Design review of a minibinder against ribosomal protein uL10

A leucine on one of the target's helices is the most distinctive residue of this site, because side chains from two binder helices converge on it. The target is large ribosomal subunit protein uL10, and the binder is a three-helix design of 72 residues.

Target sequence: MPTDAKIRRVDDLKDRLERSSITVAADYTGISVNEMTDLRRRMREAGVDFTVVKNTLTYLASEAAGRPQVREIVQGPTVIAFGYDDPLNVARAISDYIRTTRSALSIRGAVMGDGPVLPPGDVTRMASLPPKPQLVATLLGQLQSPLQRLLGVLNGPLRNLDGVLQARIRQMESPEPSE

Starting binder sequence: PKSPEARREMERILSKMLSSMEEALRTGDPRPAKRARNFGAELPTRFGEEDPHAGLLAFAAMILAQEIIDAN

Folding the sequences together gives this model.
């Protein structure tokens, strides 16, 4: 029978997984106690929810959270960084730590929400992306018409932009060339 | 940029993803945005590491889709 402490830990991990926009797992093999203390401090300063996990408890939590794919990135000595807002912030915080300290910390991968596993190379590439407003502008600049509605989601209240976006969409739907 | 064929395919894929995201915004249903995010996770393999611009756009679409999912 699991102990009350284990049950509470599983429920806590489940809640974090359910709330997370991104879950990044890393292997902490070879990290000293002093390095781990510094890592925790830097993650706290970056607003990243960071914890060492017991893998078997994490498997239970991930199943209960409807995110069983998380077990694919939780093997061996594992730390997890949870992000609840901007996934790029988490990717940058971990990758910057590894780069600037030359740490043995090794990214295993990530899961965005309940989505598929992202390999460690993708997490590293996310760390080099421009800020979200610039990223959105770049994306929308590649495409036309139906994409204009997305501008409001990222920059402010949807209802303030909905009317403006609908007017712009009607204007852009005038006989515009398709690709 | 890669070959004209690769660029046209990238644009087709991104347009489809963004249309799914627009559907999610219009209906309040996060499922089309989840499909777009999941599809975007496959794009780095498809375009390869050699096209950083395509990779940037794929991640952009994924991040945007996740934002829409979280808002709904």
């Amino acid at each position: 029978m699991p102990t009350d402490a284990k049950i509470r830990r599983v429920d806590d991990l489940k809640d974090r997984l359910e709330r997370s926009s991104i879950t990044v797992a890393a292997d902490y093999t070879g990290i000293s106690v002093n390095e781990m203390t510094d890592l925790r401090r830097r993650m706290r300063e970056a607003g990243v929810d960071f914890t060492v996990v017991k893998n078997t408890l994490t498997y239970l939590a991930s199943e209960a959270a409807g995110r069983p794919q998380v077990r694919e990135i939780v093997q061996g000595p594992t730390v997890i960084a949870f992000g609840y807002d901007d996934p790029l912030n988490v990717a940058r915080a971990i990758s910057d730590y590894i780069r600037t300290t030359r740490s043995a910390l090794s990214i295993r991968g990530a899961v965005m929400g309940d989505g598929p596993v992202l390999p460690p190379g993708d997490v590293t590439r996310m760390a080099s992306l421009p800020p979200k407003p610039q990223l959105v502008a770049t994306l929308l600049g590649q495409l036309q018409s139906p994409l204009q509605r997305l501008l409001g989601v990222l920059n402010g209240p949807l209802r303030n932009l909905d009317g403006v976006l609908q007017a712009r969409i009607r204007q852009m739907e005038s006989p515009e060339p398709s690709e | 940029p890669k070959s004209p064929e690769a660029r046209r395919e990238m644009e087709r894929i991104l347009s489809k993803m963004l249309s799914s995201m627009e559907e999610a915004l219009r209906t309040g249903d996060p499922r089309p945005a989840k499909r777009a995010r999941n599809f975007g996770a496959e794009l780095p393999t498809r375009f390869g590491e050699e096209d950083p611009h395509a990779g940037l756009l794929a991640f952009a679409a994924m991040i945007l889709a996740q934002e829409i999912i979280d808002a709904n």

All structures here are computed, and so is every judgment that a mutation strengthens, weakens or preserves binding; nothing is measured.

The leucine is target Leu139, met by binder Leu14 and Leu18 from helix 1 and Leu57 and Ala60 from helix 3. Helix 3 also covers target Met112, Leu118, Leu129 and Leu135, while helix 2 lies along the target loop from Asp114 to Pro116. Each candidate is compared with the parent sequence, meaning the best design so far.

When p.Ala61Gly+p.Met62Arg is introduced, the complex is predicted to be far weaker. In the parent sequence these helix 3 residues face hydrophobic surface, with Ala61 grazing target Leu139 and Met62 resting on target Met112 and Leu118. The candidate cannot be placed reliably on the target, so there are no new contacts to read. Glycine may loosen the helix, and arginine may bring charge into a nonpolar patch, but their effects cannot be separated.

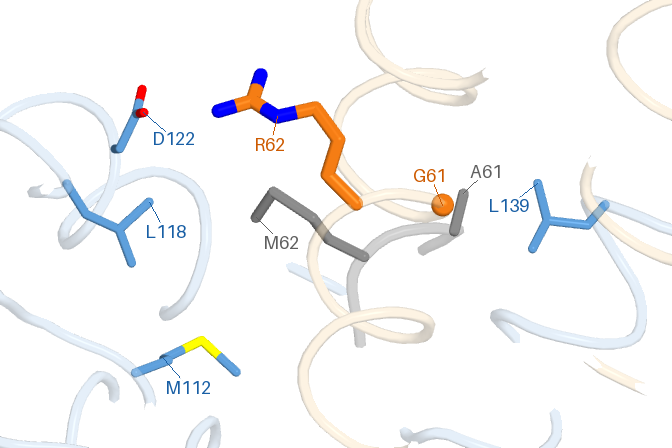
The p.Ala61Gly+p.Met62Arg mutations, with old side chains in gray, new ones in orange, and target Met112, Leu118, Asp122 and Leu139 in blue. Only one of the repeated predictions is pictured each time, with dashes for its possible hydrogen bonds; only those that persist from model to model count as bonds in the text.

Judged against the parent sequence, p.Glu11Asn confers essentially no change in predicted binding. The helix 1 glutamate only brushes target Gln142 and Leu143, whereas asparagine forms a hydrogen bond to Gln142. That bond may merely replace one to water, and the mutation is not kept.

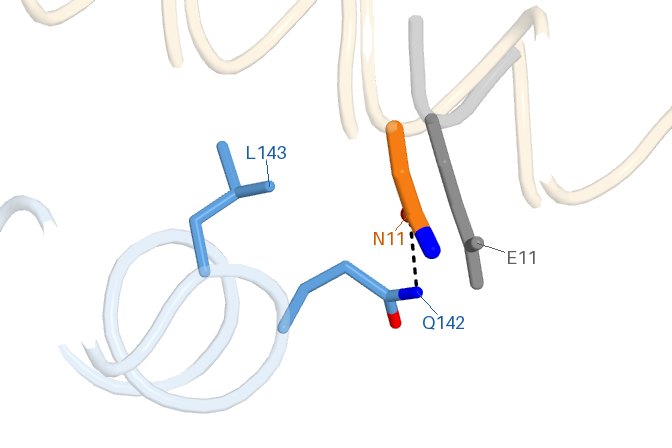
The p.Glu11Asn mutation beside target Gln142 and Leu143.

The p.Pro32Ala+p.Ala71Ser candidate is expected to bind far more strongly than the parent sequence. Position 32 in helix 2 has no lasting target contact before or after, and Ser71, at the end of helix 3, gains only a light touch on target Pro157. The pose shifts, however. Binder Leu18 reaches target Gln142, binder Met21 meets target Leu139, and binder Glu22 hydrogen-bonds to the backbone of target Ser145, while contacts from binder Leu56 to target Leu129 and binder Met62 to target Leu118 lapse. Replacing proline may let the helices settle differently, although neither mutation is tested alone. Both are carried forward.

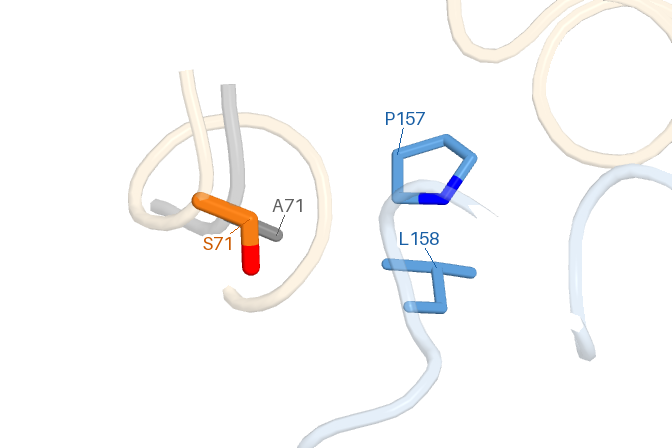
The p.Ala71Ser mutation with target Pro157 and Leu158.

Versus this new parent sequence, p.Leu57Ile is predicted to be an equally good binder. The helix 3 leucine lies against target Thr138, Leu139 and Gln142, and isoleucine retains only Gln142. The exact shape of this hydrophobic side chain seems to matter little. Leu57 stays.

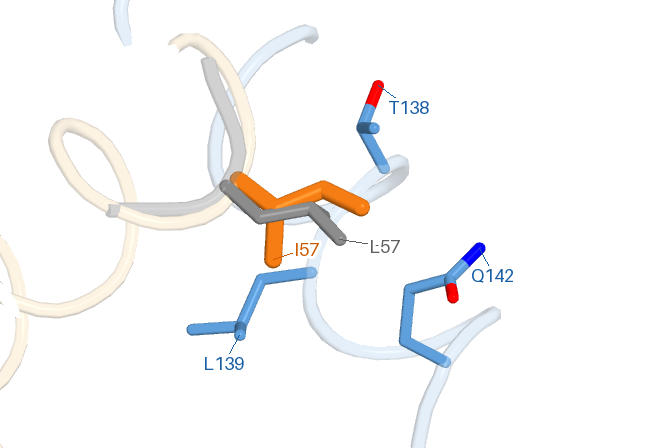
The p.Leu57Ile mutation with target Thr138, Leu139 and Gln142.

Next is p.Ala41Glu+p.Leu57Glu, and predicted affinity falls steeply. Glu41 in helix 2 still sits on target Pro116, while Glu57 keeps target Gln142 but gives up Thr138 and Leu139. Despite some gains elsewhere, binder Lys34 loses its salt bridge to target Asp114. Isoleucine sheds the same contacts at position 57 without penalty, so the likelier cause is negative charge, either against nonpolar surface or near the acidic target loop. The pair is dropped.

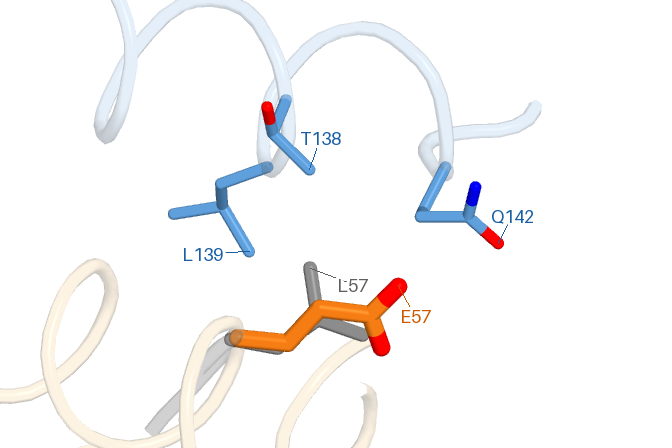
The p.Leu57Glu mutation with target Thr138, Leu139 and Gln142.

With p.Leu56Ile+p.Ala61Phe in helix 3, the modelled complex is much weaker. Leu56 fits against target Pro130, Leu135 and Thr138, but isoleucine only skims Leu129 and Leu135. Ala61 rests on target Leu139, whereas phenylalanine finds no steady partner. The binder moves, and its Leu18 and Met21 leave the target helix around Leu139. The ring may be too large for alanine's space, though the branched isoleucine could contribute. Neither is kept.

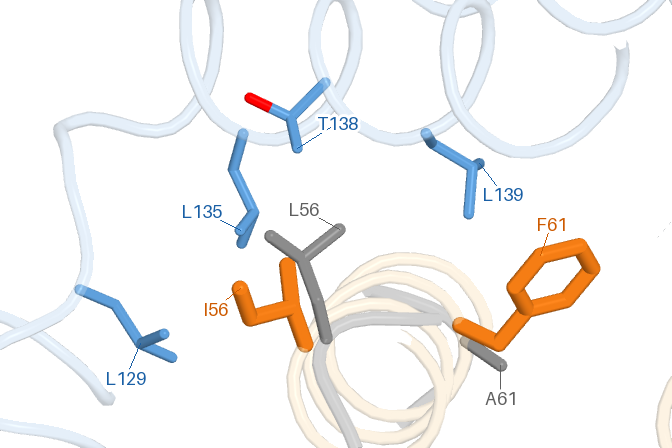
The p.Leu56Ile+p.Ala61Phe mutations, with the old binder laid onto the new pose, near target Leu129, Leu135, Thr138 and Leu139.

Compared with the parent sequence, p.Arg37Asp+p.Leu64Val leaves computed binding about the same. In helix 2, the Arg37 salt bridge to target Asp114 gives way to a like charge nearby, while in helix 3 valine keeps target Leu139 and adds Val136. Binder Lys34 gains a hydrogen bond to the target Asp114 backbone. Either the gains offset the repulsion or the bridge is worth little, and the parent sequence stands.

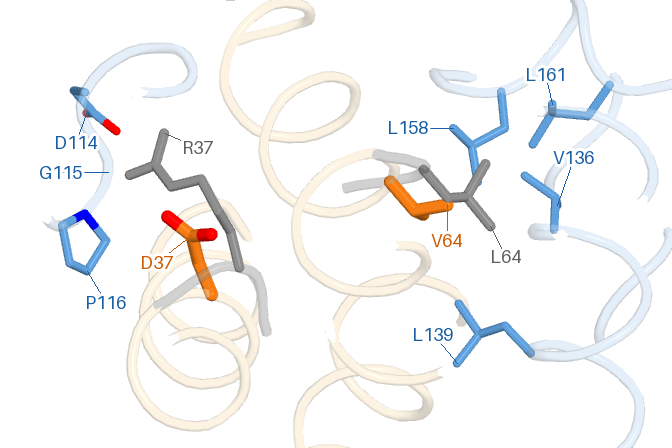
The p.Arg37Asp+p.Leu64Val mutations among target residues including Asp114, Val136 and Leu139.

The p.Pro44Ala candidate is expected to show stronger binding than the parent sequence. Either residue at this helix 2 position only grazes target Asp122 and Arg125. Elsewhere, binder Leu56 regains target Leu129 and binder Met62 regains target Leu118, while binder Phe59 leaves target Arg125. Alanine restores the backbone amide hydrogen that proline lacks, so a more regular helix may be seating its neighbour better. The mutation joins the parent sequence.

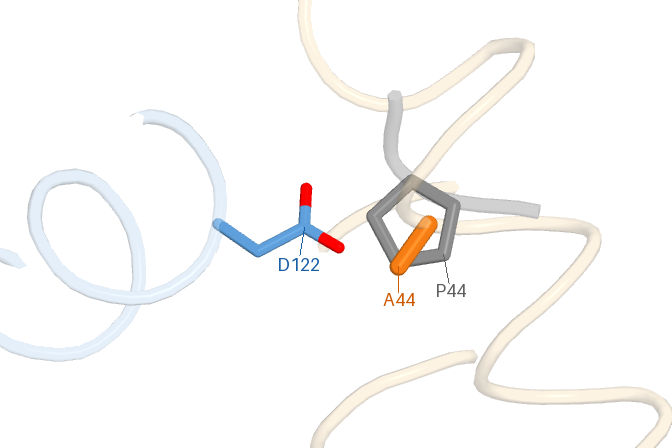
The p.Pro44Ala mutation beside target Asp122.

Against the updated parent sequence, p.His53Arg+p.Ser71Ala is modelled as a comparable binder. Arginine in helix 3 remains peripheral, brushing target Gln142 as well as Thr138, and position 71 lies on target Pro157 as either serine or alanine. The hydroxyl appears dispensable, which hints that p.Pro32Ala matters more in the earlier pair without proving it. Neither mutation is adopted.

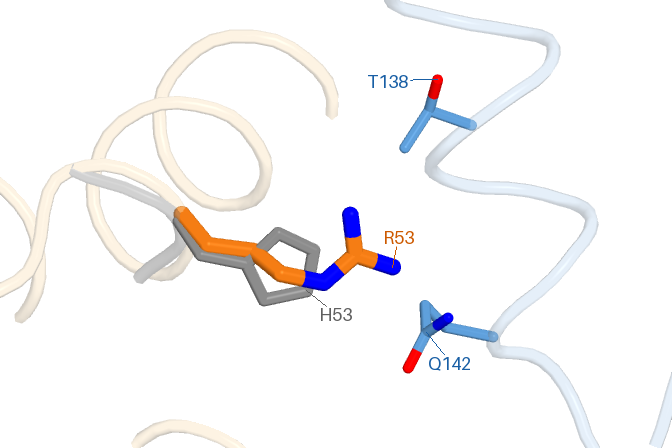
The p.His53Arg mutation with target Thr138 and Gln142.

For p.Glu22Thr, predicted affinity is maintained. The helix 1 glutamate hydrogen-bonds to both the backbone and side chain of target Ser145, whereas the shorter threonine just reaches target Leu143. Binder Met21 also gains Leu143, and binder Leu25 loses target Leu150. The hydrogen bonds apparently bring little net benefit, but Glu22 stays.

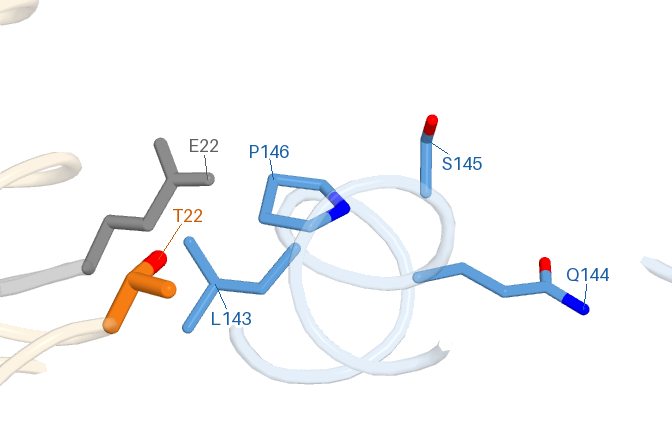
The p.Glu22Thr mutation with target Leu143, Gln144, Ser145 and Pro146.

When p.Leu56Glu+p.Met62Leu is introduced, the computed complex is about as tight as before. Glu56 loses target Thr138 but still lies along Leu129, Pro130 and Leu135, perhaps using its methylene groups while the charge stays in water. Leu62 holds target Leu118 and releases Met112. The pair is not carried forward.

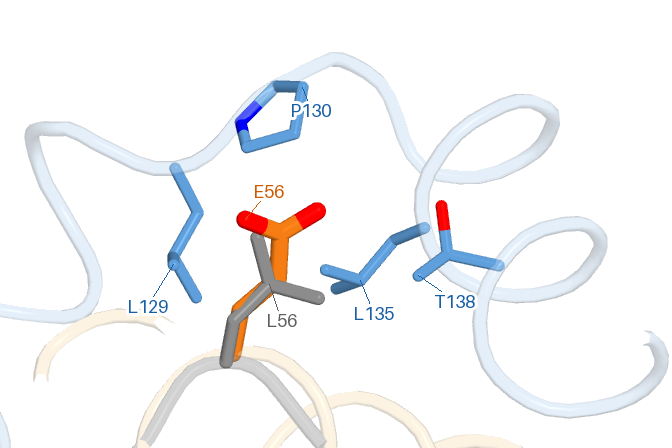
The p.Leu56Glu mutation with target Leu129, Pro130, Leu135 and Thr138.

Judged against the parent sequence, p.Lys34Arg makes no real difference to predicted binding. Both side chains form a salt bridge from helix 2 to target Asp114, so either positive group seems to serve. Lysine remains.

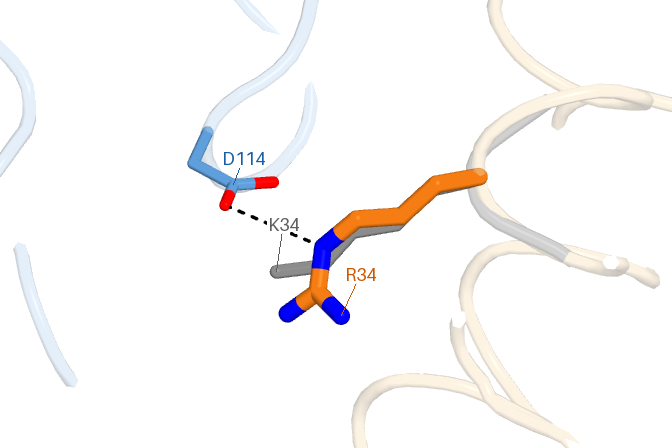
The p.Lys34Arg mutation beside target Asp114.

The p.Ala60Leu candidate is expected to bind more weakly than the parent sequence. Alanine in helix 3 sits against target Leu135 and Leu139. Leucine keeps both and adds target Val136, but binder Ala61 and Leu64 lose their hold on Leu139. The larger side chain probably props the helices apart, gaining contact at its neighbours' expense. Ala60 is retained.

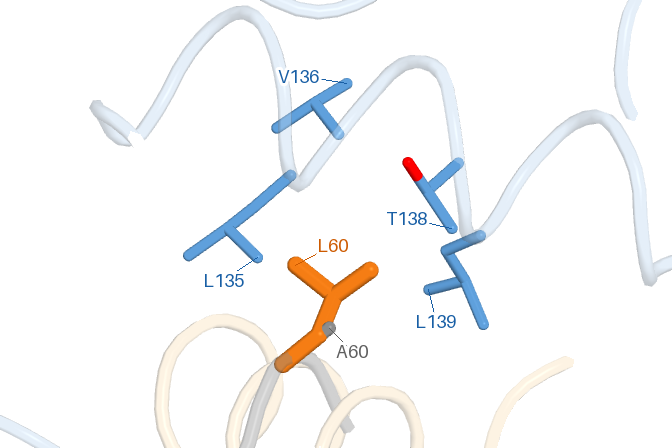
The p.Ala60Leu mutation with target Leu135, Val136, Thr138 and Leu139.

Versus the parent sequence, p.Lys34Arg+p.Asp70Glu is predicted to bind about equally well. Arg34 again pairs with target Asp114. Near the end of helix 3, aspartate grazes target Ser21 and glutamate grazes target Ser20 too, contacts presumably too light to matter. The parent sequence is unchanged.

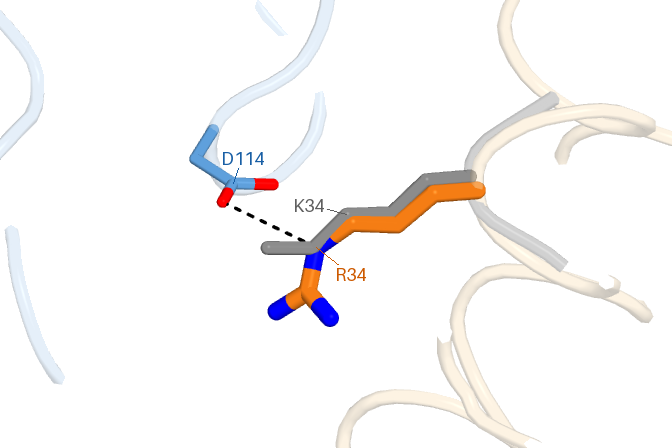
The p.Lys34Arg mutation of this pair, with target Asp114.

The next candidate is p.Glu22Gln+p.Met62Ala, and computed affinity holds steady. Gln22 gives up the hydrogen bonds to target Ser145 for a faint contact with Leu143. Ala62 keeps target Met112 but loses Leu118, and binder Ile63 picks up Met112, which may compensate. A long side chain looks optional at position 62, though neither mutation is taken up.

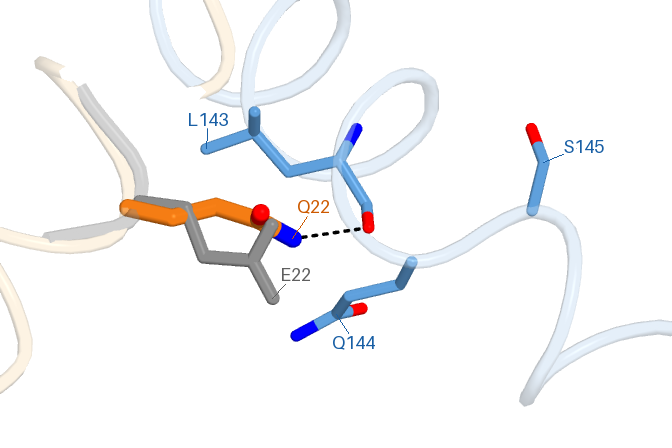
The p.Glu22Gln mutation with target Leu143, Gln144 and Ser145.

With p.Glu49Asp in place, the predicted strength of the complex is little different. Glutamate in helix 2 hardly reaches target Arg125, whereas aspartate forms a salt bridge with it and the backbone of binder Ala44 adds a hydrogen bond. The cost of removing water from these groups may cancel the gain. Glu49 stays.

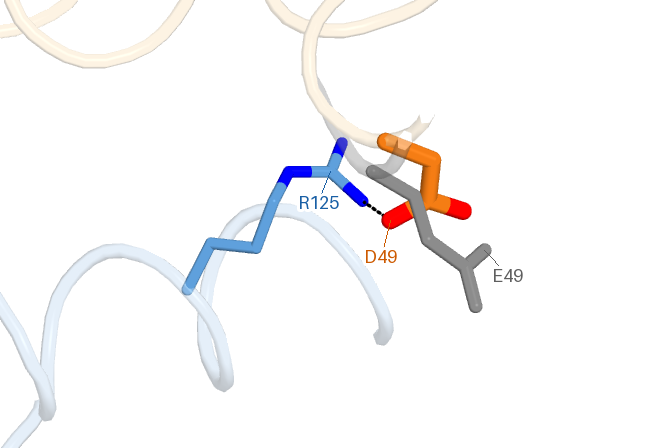
The p.Glu49Asp mutation beside target Arg125.

Relative to the parent sequence, p.Leu25Trp+p.Ala60Leu confers diminished predicted binding. Leu25 in helix 1 rests on target Leu150, but tryptophan makes no lasting contact, and Leu60 again adds target Val136. The pose shifts, and although helix 1 finds other contacts, it loses those from binder Leu18, Met21 and Glu22 to target Gln142, Leu139 and the Ser145 backbone, respectively. Since p.Ala60Leu is unfavorable alone, tryptophan's share is uncertain. Both are discarded.

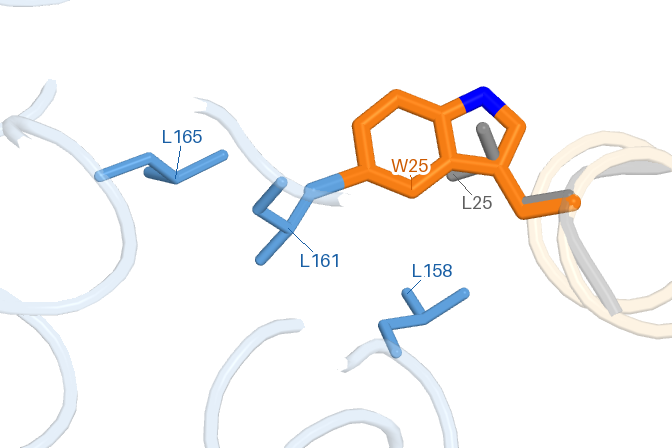
The p.Leu25Trp mutation, with the old binder laid onto the new pose, and target Leu158, Leu161 and Leu165.

The p.Leu25Ala+p.Lys34Arg candidate is expected to bind on par with the parent sequence. Alanine still meets target Leu150, and arginine preserves the bridge to target Asp114, so leucine's bulk seems unnecessary at position 25. The pair is not adopted.

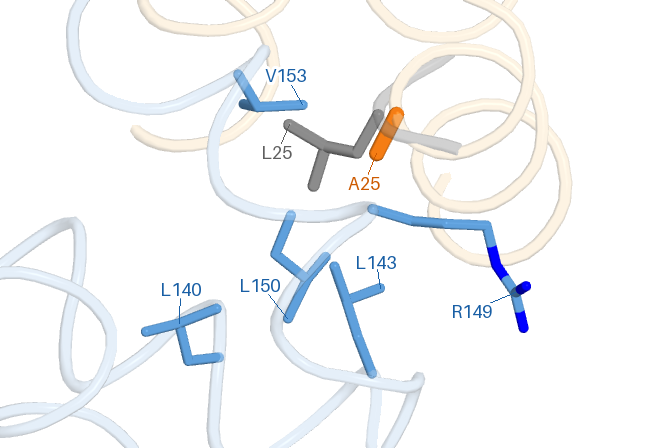
The p.Leu25Ala mutation with target Leu140, Leu143, Arg149, Leu150 and Val153.

The best design overall is p.Pro32Ala+p.Pro44Ala+p.Ala71Ser, which has a confidently modelled interface and is predicted to bind far better than the starting design.

Final binder sequence: PKSPEARREMERILSKMLSSMEEALRTGDPRAAKRARNFGAELATRFGEEDPHAGLLAFAAMILAQEIIDSN

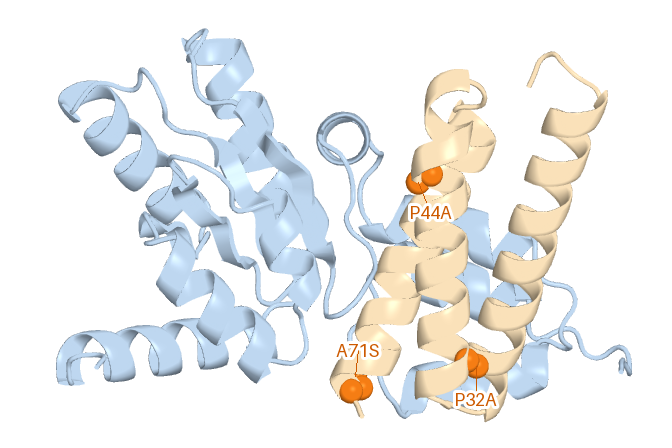
The whole final complex, with the target in pale blue, the binder in pale orange, and side chains that differ from the start as orange spheres.

The predictions favor a binder that fits closely around target Leu139, with helix 3 carrying most of the interface. Small Ala60 and Ala61 meet that leucine alongside hydrophobic Met21 and Leu64. Binder position 57 accepts leucine or isoleucine, and positions 56 and 62 are more forgiving, taking glutamate and leucine or alanine, respectively, in the pairs tried. Binder Leu18, Phe59 and Ile63 supply further packing, and Glu67 pairs with target Lys132, but none of these is varied. In helix 2 the predictions favor alanine over proline at position 44, and possibly at 32, while lysine or arginine at 34 suits target Asp114. Adding or removing peripheral polar contacts changes little.

The clearest thing to avoid is bulk at binder position 60. Glycine or phenylalanine at 61, arginine at 62, isoleucine at 56, glutamate at 41 or 57 and tryptophan at 25 also deserve caution, although each appears only within a pair predicted to weaken binding.